The target was a type I restriction-modification DNA specificity domain-containing protein from Bacteroidales. Its site lay mainly along helices, where exposed hydrophobic side chains were flanked by charged ones. The binder was a three-helix miniprotein of 64 residues.

Target sequence: MKYGNEIFLNISDKNQTSNLPILAITQEYGAIPRDLIDYKVTVTDKSVESYKVVQIGDFIISLRSFQGGIEYSNYKGICSPAYIVLRSIIPINNIFYKYYLKTNNYIAELNRKLEGIRDGKMISYKQFSEIPLPYPTITEQNEIAKCLSVINKKLETEKLILKRYSKQKKYLLNNLLM

Starting binder: MKTEEEIKTAIKALKEAFSLIEKLQKNGMSEKSLKTAVRAAAAILKNYLSEEELEELFSAVKKR

Folding the sequences together gives this model.
């Protein structure tokens, strides 16, 4: 186990040296360029001078992280200065943490840190830093990440079916597992 | 019948997903890391299942 600040640094890089896309911070896709989700209508590129640069492999704490977890970016872009940009400072498998930071157990720990702090409702870097994270060996992280990626790919193909028949899924799962 | 067949296909995909998690155990992964892997796999599954469905599913698997 390692504390959050032993793995991730709070990054505030406002040096926008190129025309970087604005990233939407979503629960379904993580951090993703607004153009890649059905956002064709609303492009407000007013004063983005203060926006933070996000690199591929960064993690984003948002106002919704205590509900949907910390989001992963597979894209370079910019995001609101209100968000916290996390970047690893020791060897990690990014995909392992992409999925770990979305676990109910981890989100429950985030919410426990917000107890007694009602205003803002956003996890600070200090609060993030106080939560222990697993740090399996790099070999274990790689094997877990590979397994999780295969699982996600298999399930994404069935995404519409699984969501549409949630009650029937529960019934059939119980019958198959029994 | 087609709807039932689609549901069976989705359940088969979920069952295959759990067998991949069991494969990590057979490959000698530590119990601490395996517990972490199971929790991370549940995070993927919650995009497709409710929290109640996930708890029932993993409880049933654990009892095996």

Every structure and binding outcome here was computed, and none was measured. All mutations were in the binder, each round building on the working design, the best so far.

## Round 1

With p.Leu49Phe in a loop and p.Glu53Ala in helix 3, the binder ranked about the same. Leu49 had rested against target Lys169 and Leu173, while Glu53 had only grazed the target. Neither replacement kept a steady contact and the pose shifted, suggesting those contacts were dispensable.

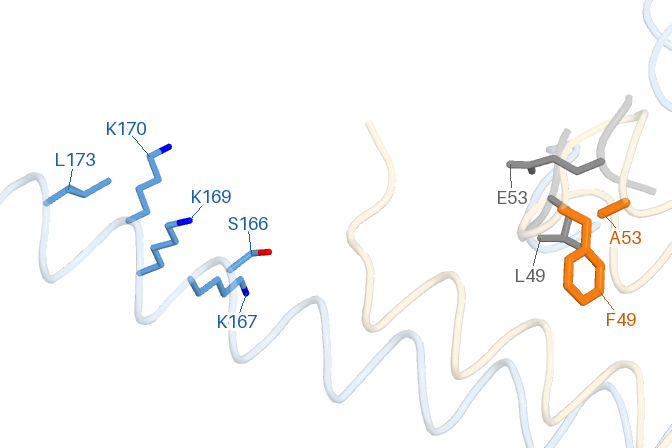
Mutations p.Leu49Phe and p.Glu53Ala near target Lys169, Lys170 and Leu173, with old side chains gray, new ones orange and target residues blue. The close-ups each come from a single predicted structure, whose polar contacts are dashed; some don't hold up in repeat predictions, and the text doesn't count them.

## Round 2

The combination p.Lys15His, p.Ser33Ala and p.Glu51Ile was predicted to bind worse. In helix 2, Ser33 had hydrogen-bonded to target Glu140, which alanine could only touch. The other positions had little or no target contact, making the missing hydroxyl a plausible cause.

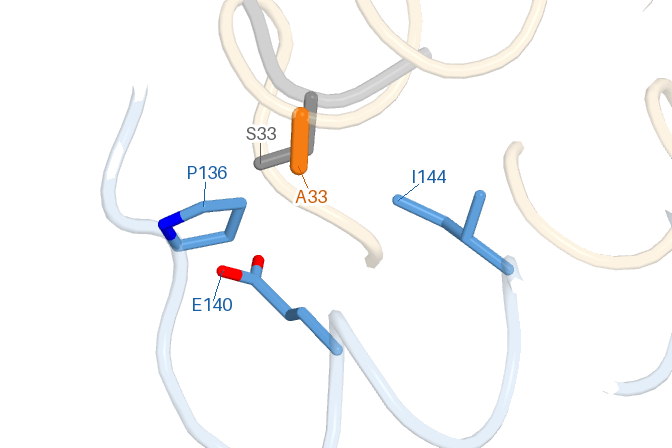
Mutation p.Ser33Ala beside target Pro136, Glu140 and Ile144.

## Round 3

Introducing p.Ala17Ile in helix 1 and p.Thr36Leu in helix 2 left the ranking essentially unchanged. The larger side chains reached additional target residues, Leu155 and Pro136 respectively. Binder Ala10 and Leu14 lost packing, perhaps cancelling any benefit.

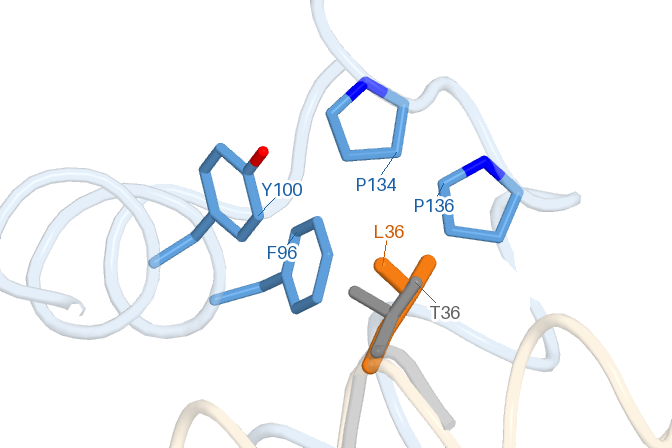
Mutation p.Thr36Leu beside target Phe96, Tyr100, Pro134 and Pro136.

## Round 4

The calculation strongly disfavored p.Leu20Phe, p.Thr36Asp and p.Ala40Leu together. No reliable pose emerged, so the original contacts offered the only clues. Aspartate may have put a charge against the target's hydrophobic Phe96 and Pro134, while leucine may have crowded target Tyr99 and Leu148, where Ala40 had fitted.

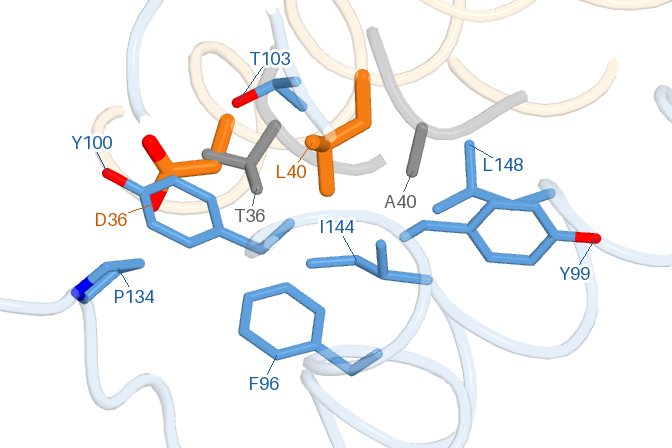
Mutations p.Ala40Leu and p.Thr36Asp near target Phe96, Tyr99, Tyr100 and Leu148.

## Round 5

A variant with p.Ala43Ser and p.Ile44Val in helix 2 scored level with the working design. Serine added a hydrogen bond to the backbone of target Tyr99, and the shorter valine kept isoleucine's partners, target Tyr99, Leu148, Ile151 and Asn152. Both conservative changes seemed tolerated.

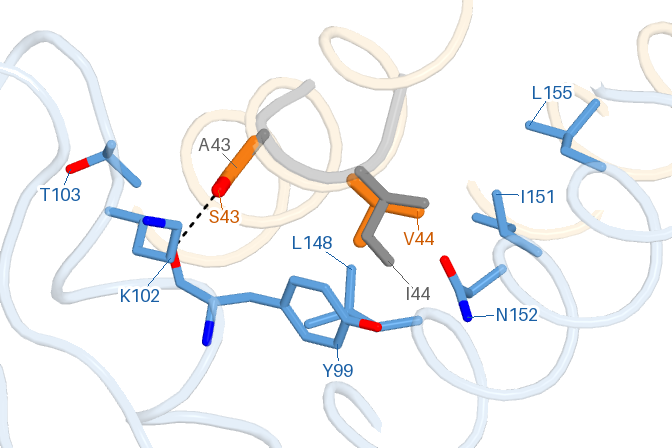
Mutations p.Ile44Val and p.Ala43Ser near target Tyr99, Thr103 and Leu148.

## Round 6

Together, p.Ala43Gly, p.Leu45Val and p.Tyr48His ranked worse. Glycine lost alanine's packing on target Lys102 and Thr103, and can also destabilize a helix. Val45 still met target Leu155, but loop residue His48 kept none of tyrosine's packing or hydrogen bonds in the shifted pose. Either loss could have mattered.

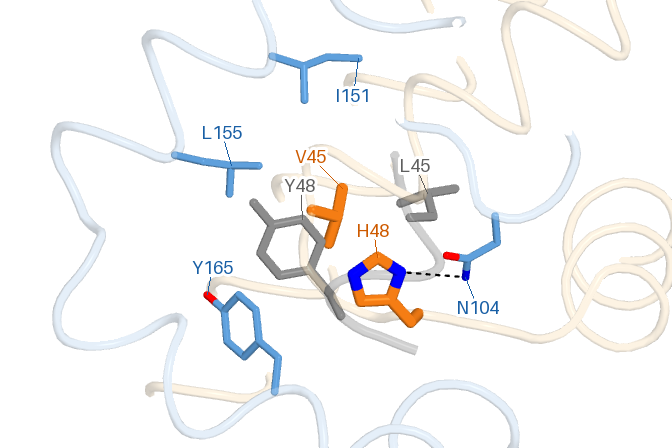
Mutations p.Tyr48His and p.Leu45Val near target Ile151 and Leu155, with the old binder laid onto the new pose.

## Round 7

The set p.Ile11Ala, p.Thr36Tyr and p.Glu51Gln was predicted to bind better and became the working design. Tyr36 covered target Phe96, Tyr100, Pro134 and Pro136, a patch suited to an aromatic ring, although leucine had reached the same residues without a gain. Ala11 gave up contact with target Leu172, and Gln51 had no steady partner. The pose also shifted, letting binder Lys12 form a salt bridge with target Glu158, so no single mutation could be credited.

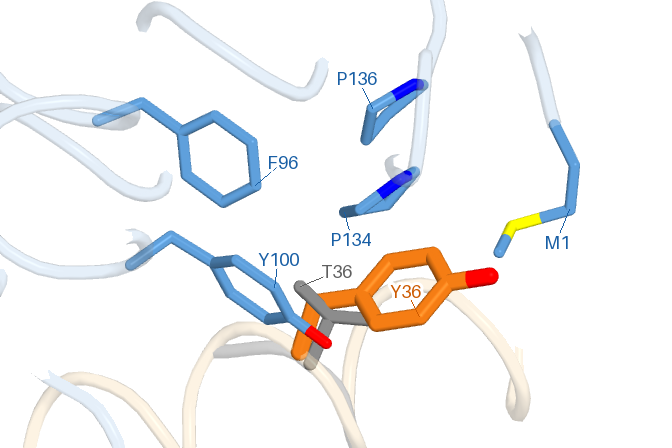
Mutation p.Thr36Tyr beside target Phe96, Tyr100, Pro134 and Pro136.

## Round 8

With p.Tyr36Trp and p.Lys46Thr in helix 2, the binder scored below the working design. Tryptophan kept tyrosine's partners and added target Met1, but threonine lost lysine's hydrogen bonds to target Asn104 and the Lys102 backbone. The larger ring may have moved the binder, or threonine may have been too short to anchor it.

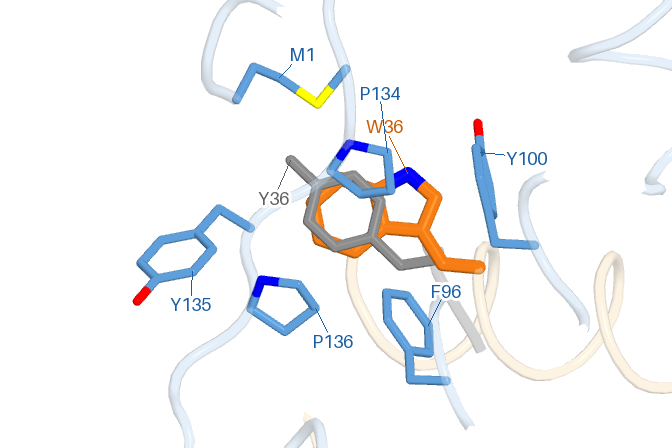
Mutation p.Tyr36Trp beside target Met1, Phe96, Tyr100 and Pro136.

## Round 9

The mutations p.Leu24Met, p.Arg39Gln and p.Ile44Val made no appreciable difference to predicted binding. Met24 added target Ile144, Gln39 lost arginine's hydrogen bond to target Tyr100, and Val44 preserved its contacts. The binder's Lys12 salt bridge also disappeared, suggesting it was not essential.

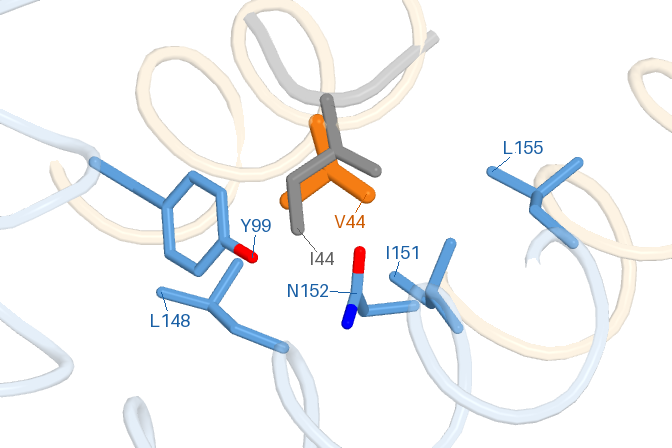
Mutation p.Ile44Val beside target Tyr99, Leu148, Ile151 and Asn152.

## Round 10

Combining p.Ala37Gln, p.Ile44Phe and p.Tyr48Phe ranked far worse, and the binder could not be placed with confidence. Ala37 had sat against target Ile144, and Ile44 against target Tyr99 and Leu148, so bulkier residues may not have fitted. Phe48 also lacked the hydroxyl available for hydrogen bonding to target Lys159.

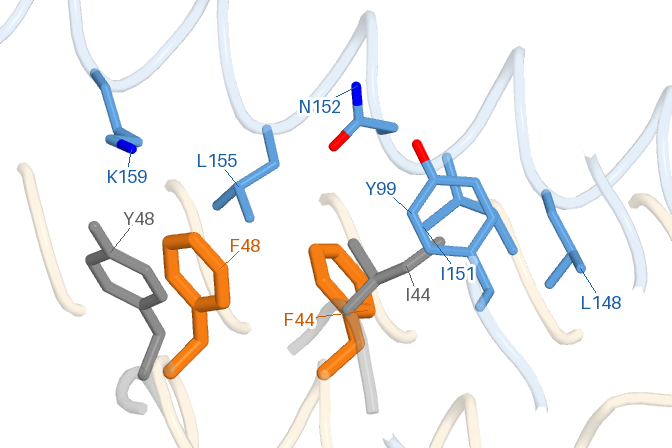
Mutations p.Ile44Phe and p.Tyr48Phe near target Tyr99, Leu148 and Lys159, with the variant laid onto the earlier pose.

## Round 11

The pair p.Leu20Ile and p.Ser33Leu was disfavored by the calculation. In helix 1, Ile20 kept leucine's partners and added target Lys154. Leu33 traded the hydrogen bond to target Glu140 for packing, and the pose shifted. As in round 2, removing this hydroxyl accompanied a decline.

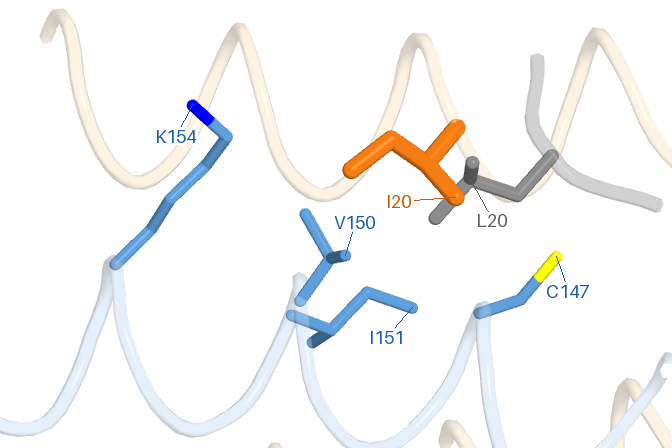
Mutation p.Leu20Ile beside target Cys147, Val150, Ile151 and Lys154.

## Round 12

A binder carrying p.Ala40Val and p.Ile44Glu was predicted to bind far worse. It yielded no dependable pose. Both helix 2 positions had faced target Tyr99 and Leu148, where valine's extra bulk or the cost of burying glutamate's charge could explain the result.

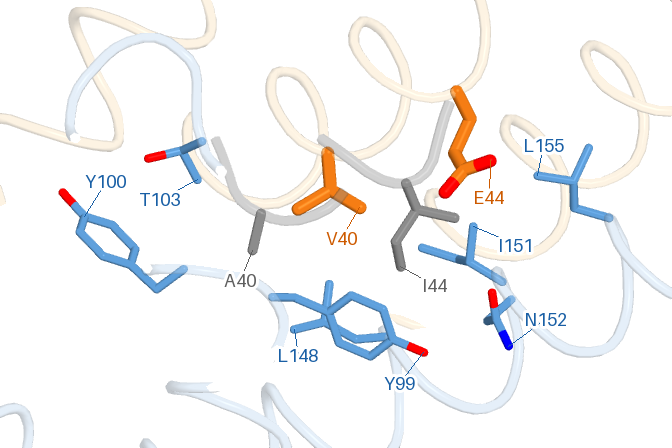
Mutations p.Ile44Glu and p.Ala40Val near target Tyr99, Leu148 and Ile151, with the variant laid onto the earlier pose.

## Round 13

The variant with p.Glu6Tyr and p.Met29Lys scored far below the working design. Loop residue Met29 had packed against target Glu140 and Ile144, whereas lysine only brushed Glu140 despite their opposite charges. Tyr6 gained contact with target Glu158 as the pose moved. Losing the hydrophobic cover over Ile144 may have contributed.

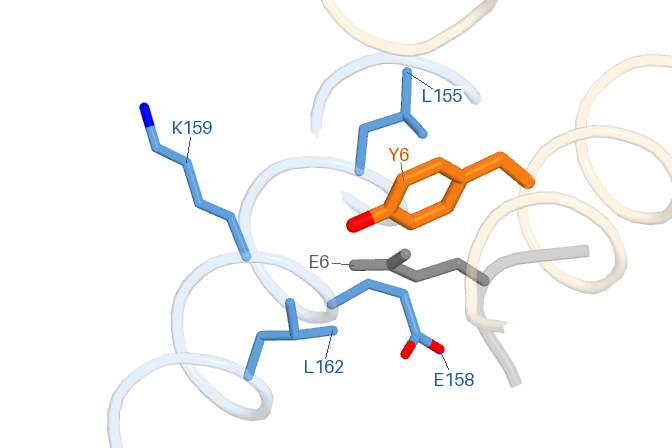
Mutation p.Glu6Tyr near target Glu158 and Leu162, with the old binder laid onto the new pose.

## Round 14

In helix 1, p.Glu5Arg and p.Leu20Gln ranked better and were carried forward. Arg5 kept contact with target Leu162 and extended to Tyr165, whose ring could suit a long, flat-ended side chain. Gln20 retained leucine's partners, target Cys147, Val150 and Ile151, so the contacts did not explain any benefit from its polarity. Binder Leu24 also gained target Ile144.

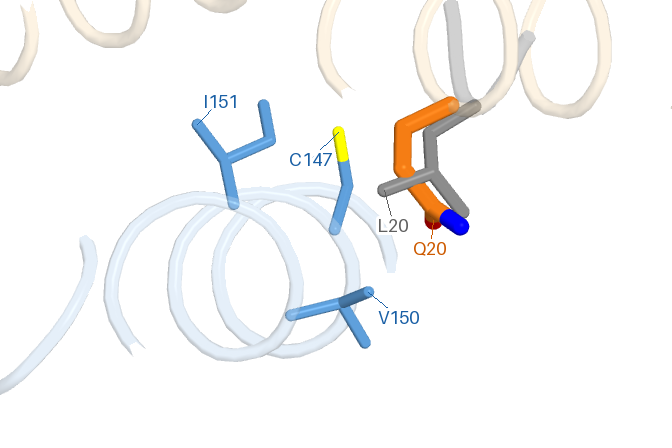
Mutation p.Leu20Gln beside target Cys147, Val150 and Ile151.

## Round 15

Adding p.Lys12Ile, p.Glu16Lys and p.Met29Tyr gave a binder predicted to bind worse. Ile12 could not keep the salt bridge to target Glu158, and Lys16 put a positive charge beside target Lys154. Tyr29, like lysine before it, lost contact with target Ile144. Any of these could have been costly.

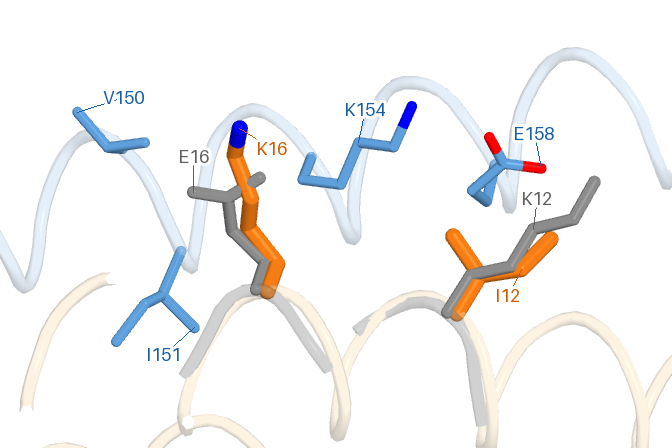
Mutations p.Glu16Lys and p.Lys12Ile near target Val150, Lys154 and Glu158.

## Round 16

The trio p.Lys12His, p.Gln20Leu and p.Arg39Ile scored below the working design. His12 no longer engaged target Glu158, and Ile39 lost the hydrogen bond to target Tyr100, while Leu20 matched glutamine's contacts. Similar losses had been tolerated in round 9, leaving the cause uncertain.

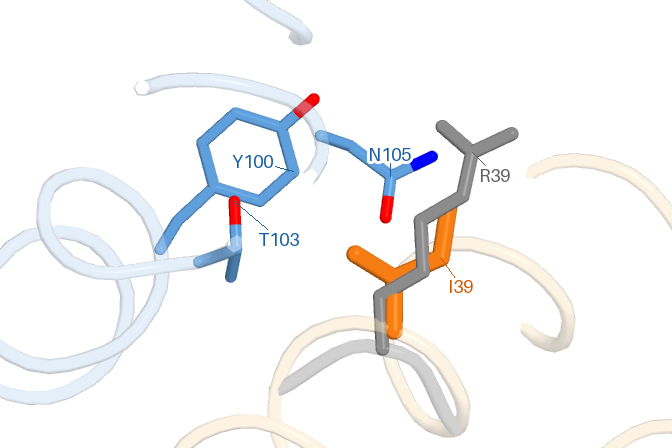
Mutation p.Arg39Ile near target Tyr100, Thr103 and Asn105, with the old binder laid onto the new pose.

## Round 17

The calculation favored p.Thr9Ile with p.Lys46Gln, and both entered the working design. In helix 1, Thr9 had touched only target Glu158, whereas isoleucine also reached Lys159 and Leu162, plausibly adding hydrophobic packing. Gln46 lost the bond to the target's Lys102 backbone but, unlike threonine, kept a hydrogen bond to Asn104.

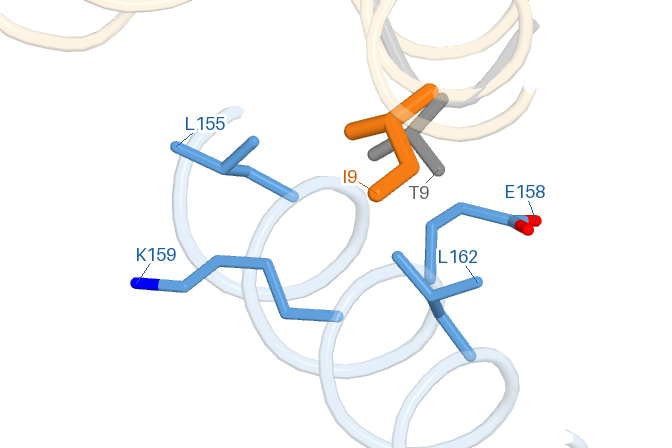
Mutation p.Thr9Ile beside target Glu158, Lys159 and Leu162.

## Round 18

With p.Ser19Ala, p.Leu24Met and p.Ile44Val, the binder ranked worse. Position 19 made no steady target contact before or after, and Met24 kept leucine's partners. Val44 lost target Leu148 this time, so a mutation tolerated in earlier variants may have left a gap here.

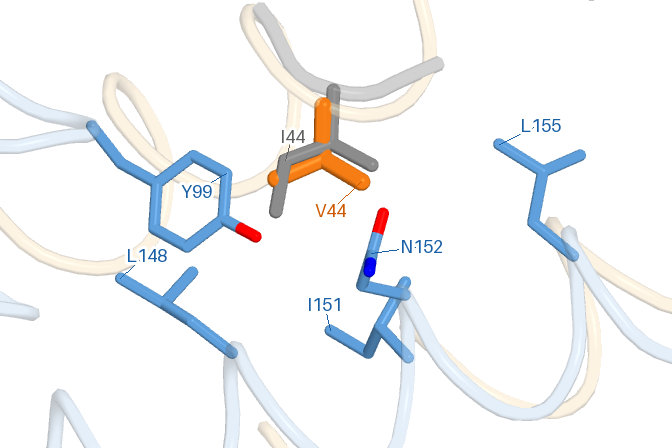
Mutation p.Ile44Val beside target Tyr99, Leu148 and Asn152.

## What the predictions favored

The best design came from round 17 and was predicted to bind far better than the start, with a confidently modelled interface. It carried p.Glu5Arg, p.Thr9Ile, p.Ile11Ala, p.Leu20Gln, p.Thr36Tyr, p.Lys46Gln and p.Glu51Gln.

Final binder: MKTEREIKIAAKALKEAFSQIEKLQKNGMSEKSLKYAVRAAAAILQNYLSQEELEELFSAVKKR

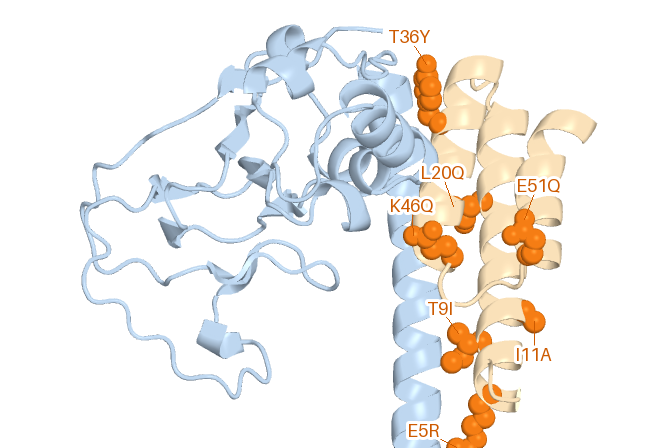
The whole final complex, with the target pale blue, the binder pale orange and side chains differing from the start as orange spheres.

Because mutations came in groups, preferences at single positions remained inferences. On binder helix 2, the predictions favored tyrosine at 36 over the target's aromatic and proline patch, small alanines at 37 and 40, and isoleucine at 44 against target Tyr99 and Leu148. Around these, they favored hydrogen bonds from binder Ser33, Gln46 and Tyr48 to target Glu140, Asn104 and Lys159 respectively, with binder Met29 covering target Ile144.

On helix 1, the favored design placed Arg5 and Ile9 against target Leu162, Gln20 and Leu24 along target Cys147, and Lys12 and Glu16 opposite the complementary charges of target Glu158 and Lys154. The calculation disfavored variants that enlarged binder positions 37 or 40, put acidic residues at 36 or 44, placed an aromatic ring at 44, or replaced Met29, Ser33 or Tyr48.